Engineer: The target is the chemotaxis protein CheW from Roseovarius: MTKDLNRSAKTLTVVALRLGERIFAIETSAVLEILSPIPVTRVPHGGAFAQGVINVRGGVVPLADLRVIFSIPTPPVDENTRVLVLQMPIENELITVGVSADEVREVVTIDCDRIEPLPPTGTIWPADYVRGLVQGPEGITILPDLNNIFAAHIATANAL

The starting design is a 63-residue minibinder: GLRVLNLKEHFFFVNRNARRTVKALENFLRSDDLTEFVEIDGEFVLEFVKHGGETYLTVYEIQ

The predicted pose of the binder on its target:
């Protein structure tokens, strides 16, 4: 009874995507567009994370691979492969970046009360890279912390 | 001399110069050249290379 007295549940609207065998979710507010794969101009010193740049409607956008961050093998490109063009603030600047996905699924609304923290042990992922986990109909859905991921990996990949 | 931008500098540069970079890339792709350098604002150089069926971009800061 008492837990139903406060019905103002906060929600999050996300697009679900598959990276390897994992389901991830990104806030729709960060997604500018979803595209079929386009030719990549490579960056010789970008490592596995910084795949290169792509031409999005007459402007280059850097392309990064979140699968590298989460230690997920990259499958071959196929008919389900997509690029999500994202925009987020990093270091007081609005940054546009593309990320590859093995499949883009449905837009769903997540009840924030159902988001669980990443366990402090037993995972190989830095806790700072995950906003939380949500049980979905197809198993655990991972909410990445895109700002922390990009900020950290841009800083740590200074070997260019 | 020329210093290769680190990854952070690269991401910010590409975002700030998106349309000029794509214009330079498209010009390079249409050409028969295997290598091209394009100066941006007296501060940066874009290096384009065709090698092994791939196209590469390196961004340098002019020091």
């Amino acid at each position: 009874m008492t837990k139903d007295l406060n019905r103002s549940a906060k929600t999050l609207t996300v697009v679900a995507l598959r990276l390897g065998e994992r389901i991830f979710a990104i806030e729709t507010s960060a997604v500018l567009e979803i595209l079929s794969p386009i030719p990549v101009t490579r960056v010789p010193h970008g490592g596995a994370f910084a795949q290169g740049v792509i031409n999005v409607r007459g402007g280059v956008v850097p392309l990064a691979d979140l699968r590298v961050i989460f230690s997920i093998p990259t499958p071959p490109v196929d008919e389900n492969t997509r690029v999500l063009v994202l925009q987020m603030p990093i270091e007081n600047e609005l940054i546009t970046v593309g990320v590859s996905a093995d499949e883009v699924r449905e837009v769903v609304t997540i009840d924030c009360d159902r988001i669980e923290p990443l366990p402090p042990t037993g995972t190989i992922w830095p806790a700072d890279y995950v906003r939380g986990l949500v049980q979905g109909p197809e198993g655990i859905t991972i909410l990445p912390d895109l700002n922390n991921i990009f900020a950290a990996h841009i800083a740590t990949a200074n070997a260019l | 001399g020329l210093r290769v931008l680190n990854l952070k500098e690269h991401f910010f540069f590409v975002n700030r110069n998106a349309r000029r970079t794509v214009k330079a890339l498209e010009n390079f792709l249409r050409s028969d050249d295997l290598t091209e350098f394009v100066e941006i604002d007296g501060e940066f150089v874009l290096e384009f290379v065709k090698h092994g069926g791939e196209t590469y971009l390196t961004v340098y800061e002019i020091q």

Where do they meet?

Analyst: The binder's helix lies across a largely hydrophobic target surface that includes Val60, Pro62, Ile95, Phe150 and Ile154, with Glu91 and Glu93 at its edge. A binder strand also forms backbone hydrogen bonds with target Arg42. Every structure and binding effect here is computed, not measured.

Engineer: The first trial changes binder leucine 5 to asparagine, in a loop where it grazes target Leu160. What happens?

Analyst: The variant is predicted to bind more weakly. Asn5 has no steady target contact, and binder Glu54 loses its salt bridge to target Arg42. The local contacts don't explain that distant loss.

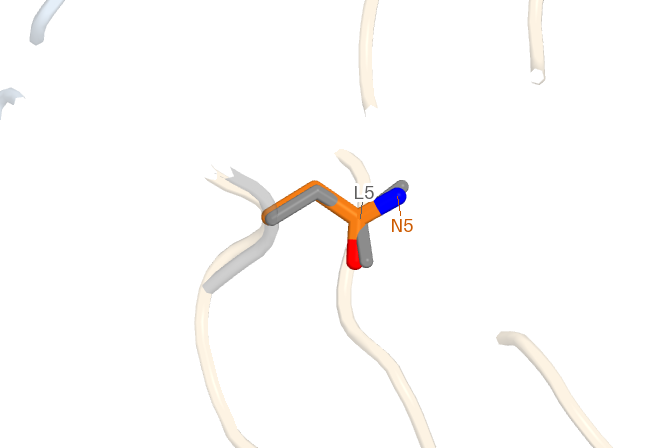
Binder leucine 5 to asparagine, with the old side chain gray and the new one orange; target residues, blue in close-ups, are too distant to appear here. Only one of the repeated predictions is pictured each time, with dashes for its possible hydrogen bonds; the description keeps to bonds found in a majority of the models.

Engineer: What about glycine 1 to serine with asparagine 6 to threonine? The glycine has no steady target contact, while the loop asparagine brushes target Asn158 and Leu160.

Analyst: The modelled interaction gets stronger, and this becomes the running best. Ser1 stays free of the target, and Thr6 grazes target His45. Binder Leu5 gains a backbone hydrogen bond to that histidine, and binder Phe11 reaches target Ala50. The loop may sit better, though neither change can be credited alone.

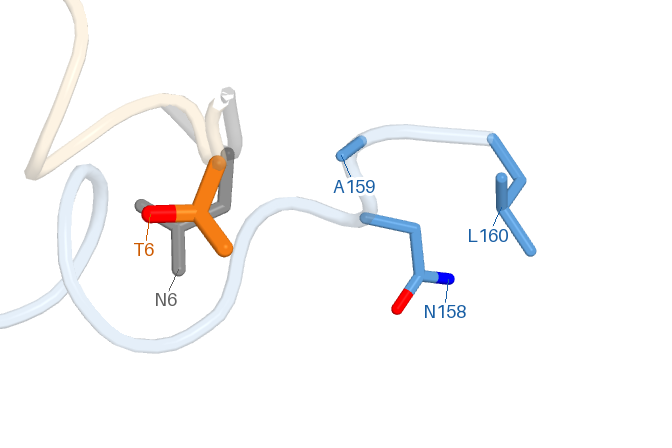
Binder asparagine 6 to threonine, with target Asn158, Ala159 and Leu160.

Engineer: Building on that, take threonine 6 to valine and leucine 7 to aspartate. The threonine skims target His45, and the helix leucine rests against target Ala50, Ile154 and Ala157.

Analyst: Predicted binding is far weaker, and no reliable bound arrangement emerges. Putting a charge in a hydrophobic patch is a likely cause, but the valine may contribute.

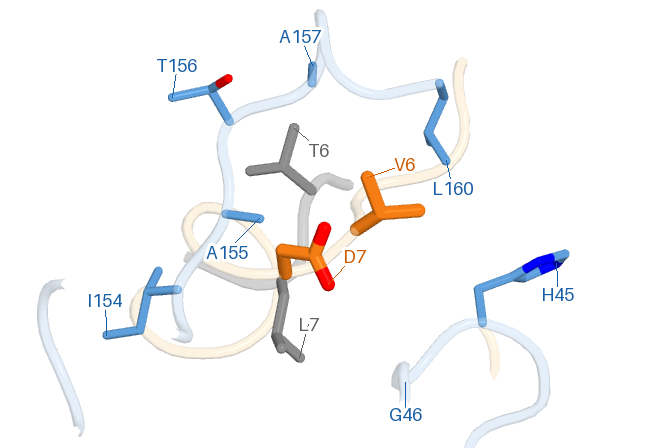
Binder threonine 6 to valine and leucine 7 to aspartate, with target His45, Ile154 and Ala157.

Engineer: And glutamate 26 to isoleucine? This helix residue hydrogen-bonds to target Asn55.

Analyst: That is predicted to destabilize the complex. Ile26 only brushes the asparagine, and binder Val4 and Leu5 lose their contacts with target His45. Isoleucine's side chain cannot hydrogen-bond, which probably matters.

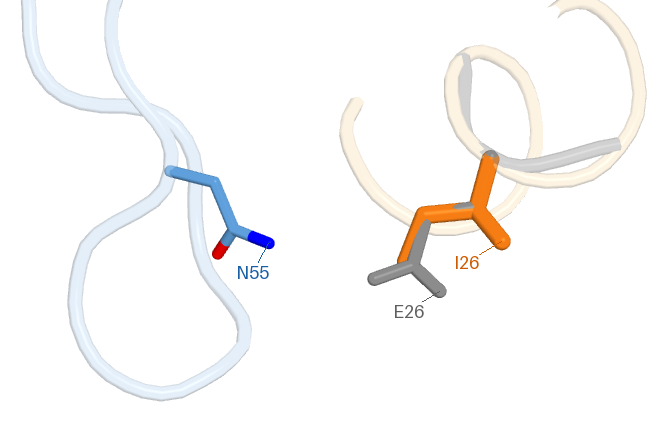
Binder glutamate 26 to isoleucine, beside target Asn55.

Engineer: This trial pairs asparagine 15 to aspartate with tyrosine 56 to leucine. The helix asparagine touches target Ile95 and Thr96, hydrogen-bonding to the latter's backbone. The strand tyrosine lies against target Arg42 and Pro44.

Analyst: The modelled interaction gets much weaker. Asp15 keeps the hydrogen bond but loses packing against target Thr96, while Leu56 keeps both partners. Negative charge near the target's acidic edge, or loss of the broad ring, could be responsible.

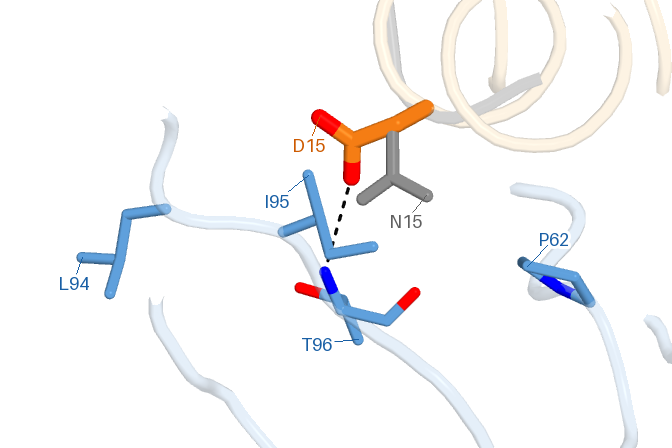
Binder asparagine 15 to aspartate, with target Ile95 and Thr96.

Engineer: How does phenylalanine 12 to arginine fare? The ring extends from the helix onto target Glu93 and Ile95.

Analyst: It is predicted to bind far more weakly. Arg12 forms salt bridges with target Glu91 and Glu93 but leaves Ile95, and binder Phe11 loses target Phe150. Charges pay a price for shedding water, so the bridges may not repay the lost packing.

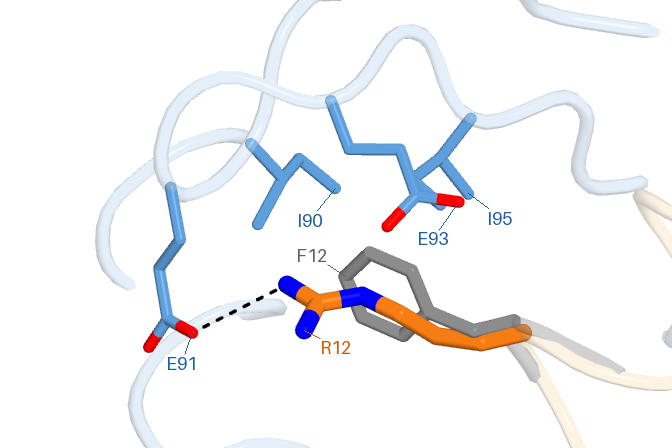
Binder phenylalanine 12 to arginine, with target Glu91, Glu93 and Ile95.

Engineer: Consider phenylalanine 11 to aspartate with glutamate 54 to glycine. The helix ring sits among target Ala50, Pro62, Phe150 and Ile154, and the strand glutamate pairs with target Arg42.

Analyst: Together they are predicted to destabilize the complex greatly, leaving the binder's placement uncertain. Charging a hydrophobic pocket and removing a salt bridge could both hurt.

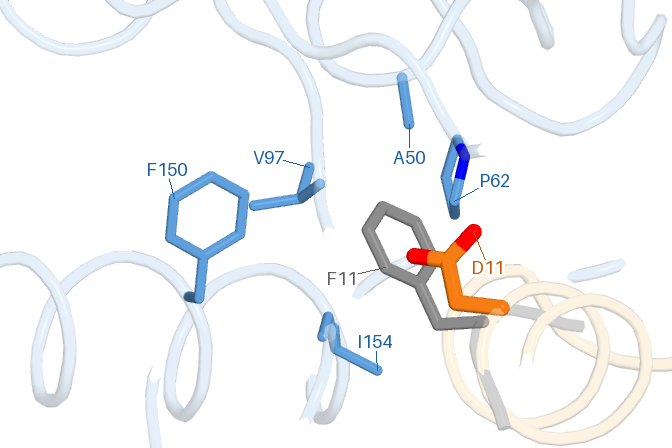
Binder phenylalanine 11 to aspartate, overlaid on the earlier design's pose, with target Pro62, Phe150 and Ile154.

Engineer: What about phenylalanine 12 to methionine, where the ring meets target Glu93 and Ile95?

Analyst: The modelled interaction is much weaker. Met12 touches both, but binder Val4 and Leu5 lose target His45, and binder Leu7 loses target Ala157. Hydrophobicity alone seems insufficient; the rigid, flat ring may help seat the helix.

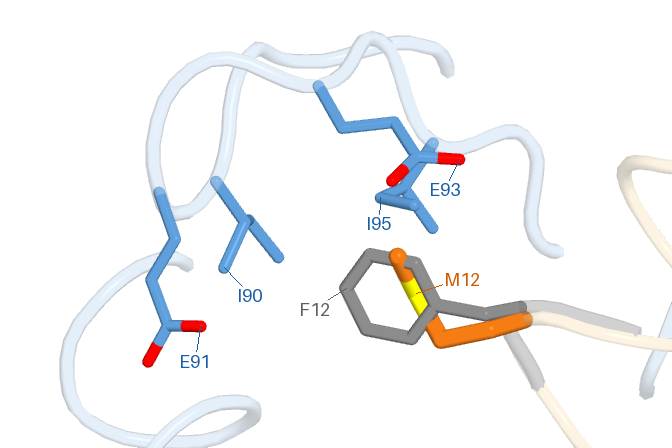
Binder phenylalanine 12 to methionine, with target Glu93 and Ile95.

Engineer: Take histidine 10 to tyrosine and asparagine 15 to leucine, both on the helix. The histidine touches target Val43, while the asparagine meets target Ile95 and bonds to Thr96.

Analyst: This pair is predicted to bind much more weakly. Tyr10 adds contact with target Val53 and a hydrogen bond to the backbone of target Gly52, but Leu15 only grazes the asparagine's partners. Losing the amide's bond and fit plausibly outweighs those gains.

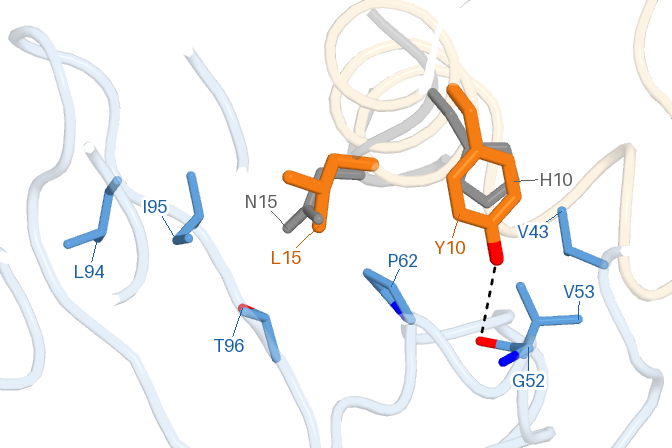
Binder histidine 10 to tyrosine and asparagine 15 to leucine, with target Val43, Gly52, Val53 and Thr96.

Engineer: And valine 4 to leucine with leucine 7 to tyrosine? The strand valine contacts target His45, and the leucine contacts target Ala50, Ile154 and Ala157.

Analyst: Computed binding weakens sharply. Tyr7 keeps those partners, but Leu4 has no steady contact, and binder Leu5 loses its hydrogen bond. Extra bulk at either position may displace this end of the binder.

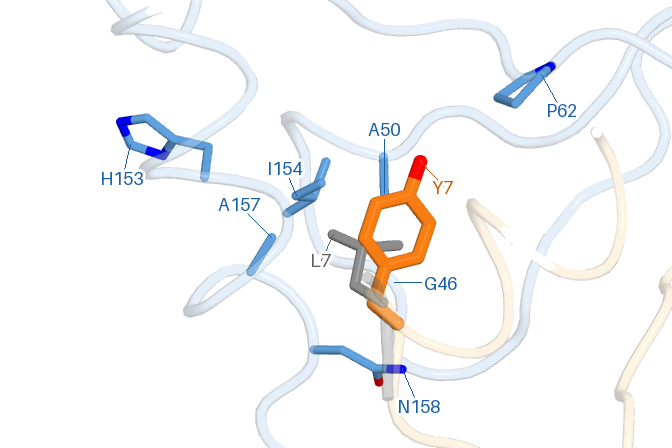
Binder leucine 7 to tyrosine, with target Ala50, Ile154 and Ala157.

Engineer: What follows from valine 14 to methionine plus asparagine 15 to methionine? The helix valine nestles against target Val60, Val61 and Pro62, and the asparagine bonds to target Thr96.

Analyst: The modelled interaction gets far weaker, with no dependable picture of the complex. The longer chains may crowd a close fit, and methionine cannot replace the amide's hydrogen bond.

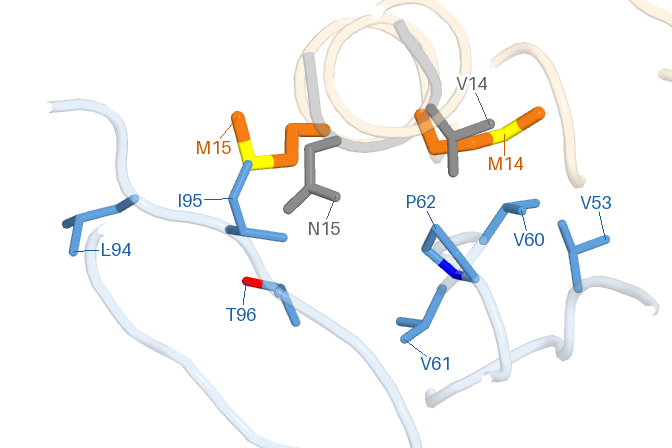
Binder valine 14 and asparagine 15, each to methionine, with target Val60, Pro62 and Thr96.

Engineer: This trial combines phenylalanine 11 to tryptophan with leucine 57 to tryptophan. The ring occupies the pocket around target Phe150, and the strand leucine's backbone bonds to target Arg42.

Analyst: They are predicted to destabilize the complex substantially. Trp11 adds target Phe49, Ala64 and Val97 but loses Ala50. Trp57 keeps the backbone bond and adds target Val53 and Val60, while binder Val4 loses target His45. The contacts don't readily explain so large a drop, though the bigger rings might cause strain.

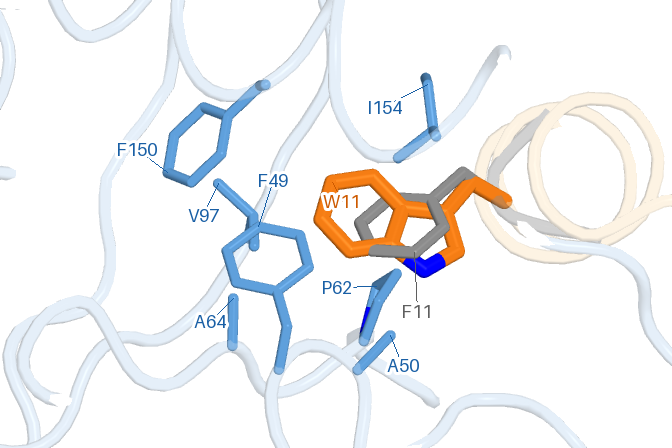
Binder phenylalanine 11 to tryptophan, with target Phe49, Val97 and Phe150.

Engineer: How about phenylalanine 12 to lysine with arginine 20 to lysine? The ring covers target Glu93 and Ile95, while the helix arginine has no steady target partner.

Analyst: The variant is predicted to bind far more weakly. Lys12 forms a salt bridge with target Glu93 but loses Ile95, and Lys20 remains unengaged. The resemblance to binder Arg12 points to the missing ring, though this trial doesn't isolate it.

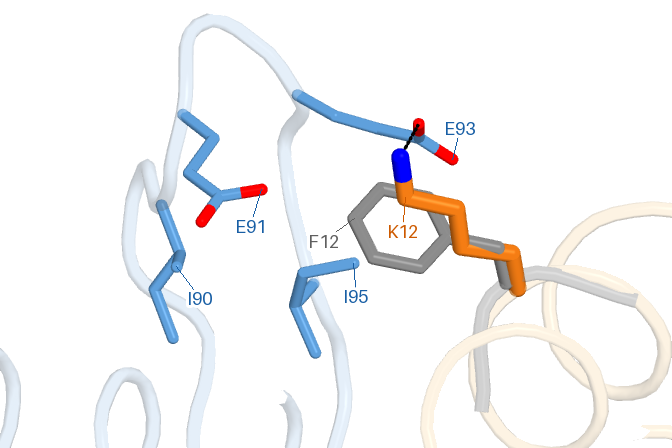
Binder phenylalanine 12 to lysine, with target Glu93 and Ile95.

Engineer: And glutamate 54 to valine? The glutamate lies against target Arg42 and forms a salt bridge with it.

Analyst: The modelled interaction gets weaker. Val54 still touches the arginine, while binder Val14 loses target Val61. The missing charge pair is the likeliest cost.

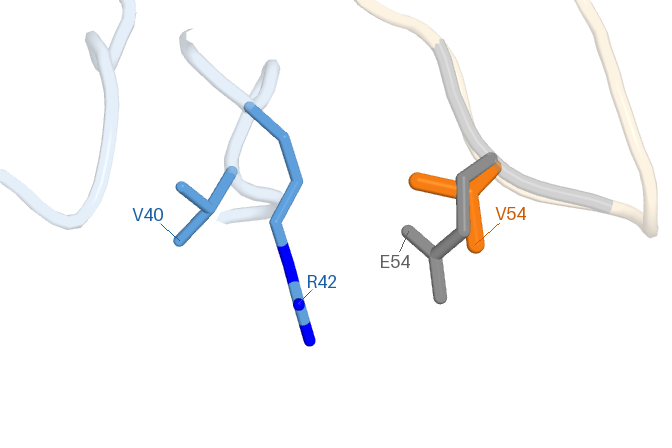
Binder glutamate 54 to valine, with target Val40 and Arg42.

Engineer: What does leucine 25 to glycine do? This helix leucine leans on target Thr41.

Analyst: It is predicted to destabilize the complex severely, and the binder cannot be placed with confidence. Glycine removes the side chain and favors helices poorly, so both packing and fold may suffer.

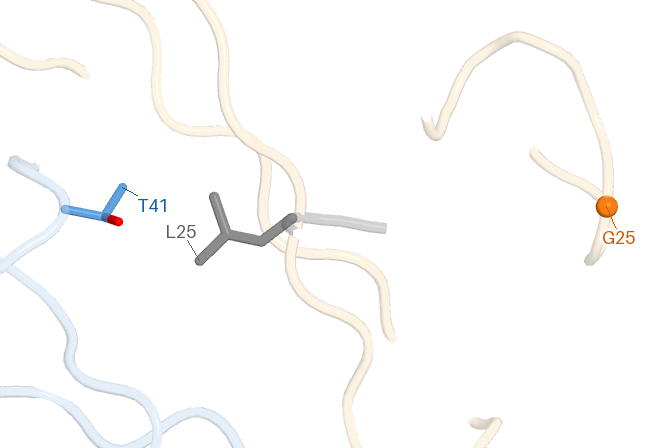
Binder leucine 25 to glycine, overlaid on the earlier design's pose, with target Thr41.

Engineer: What about threonine 21 to isoleucine? The helix threonine rests on target Val60.

Analyst: This design is predicted to bind more tightly and becomes the running best. Ile21 keeps that contact, binder Phe11 gains target Val97, and binder Val14 regains target Val53. Replacing a hydroxyl with hydrocarbon probably suits the nonpolar valine.

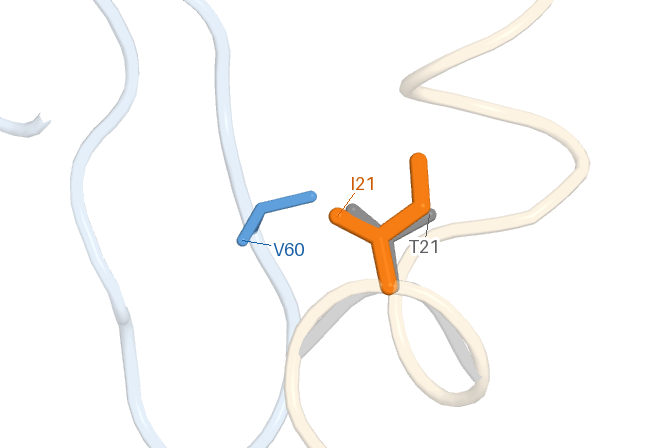
Binder threonine 21 to isoleucine, beside target Val60.

Engineer: Which design is best overall?

Analyst: The one carrying glycine 1 to serine, asparagine 6 to threonine and threonine 21 to isoleucine: SLRVLTLKEHFFFVNRNARRIVKALENFLRSDDLTEFVEIDGEFVLEFVKHGGETYLTVYEIQ

It is predicted to bind much more tightly than the start, with a confidently modelled interface.

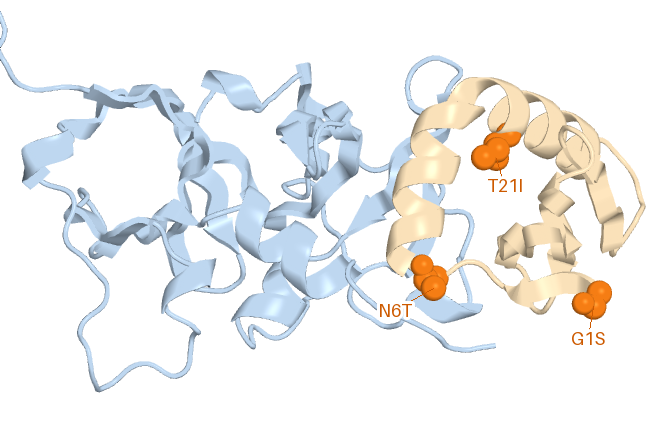
The whole final complex, with the target pale blue, the binder pale orange and side chains that differ from the start as orange spheres.

Engineer: What does this target want from a binder?

Analyst: The predictions favor a closely fitted hydrophobic helix face: leucine at binder positions 7 and 25, phenylalanine at 11 and 12, compact valine at 14 and isoleucine at 21. They also favor polar anchors, with binder Asn15 bonding to target Thr96, binder Glu54 and the adjoining strand backbone holding target Arg42, and the binder's early loop meeting target His45. Glutamate is preferred over isoleucine at binder position 26, although its hydrogen bond is absent from the final model.

The predictions argue against trading binder Phe12 for a flexible chain, even one that gains salt bridges, and against glycine at 25. Charge or extra bulk at 7 and 11, and the replacements at 14 and 15, also look unfavorable, though that evidence comes only from paired changes. On this surface, fit appears to matter more than added contacts.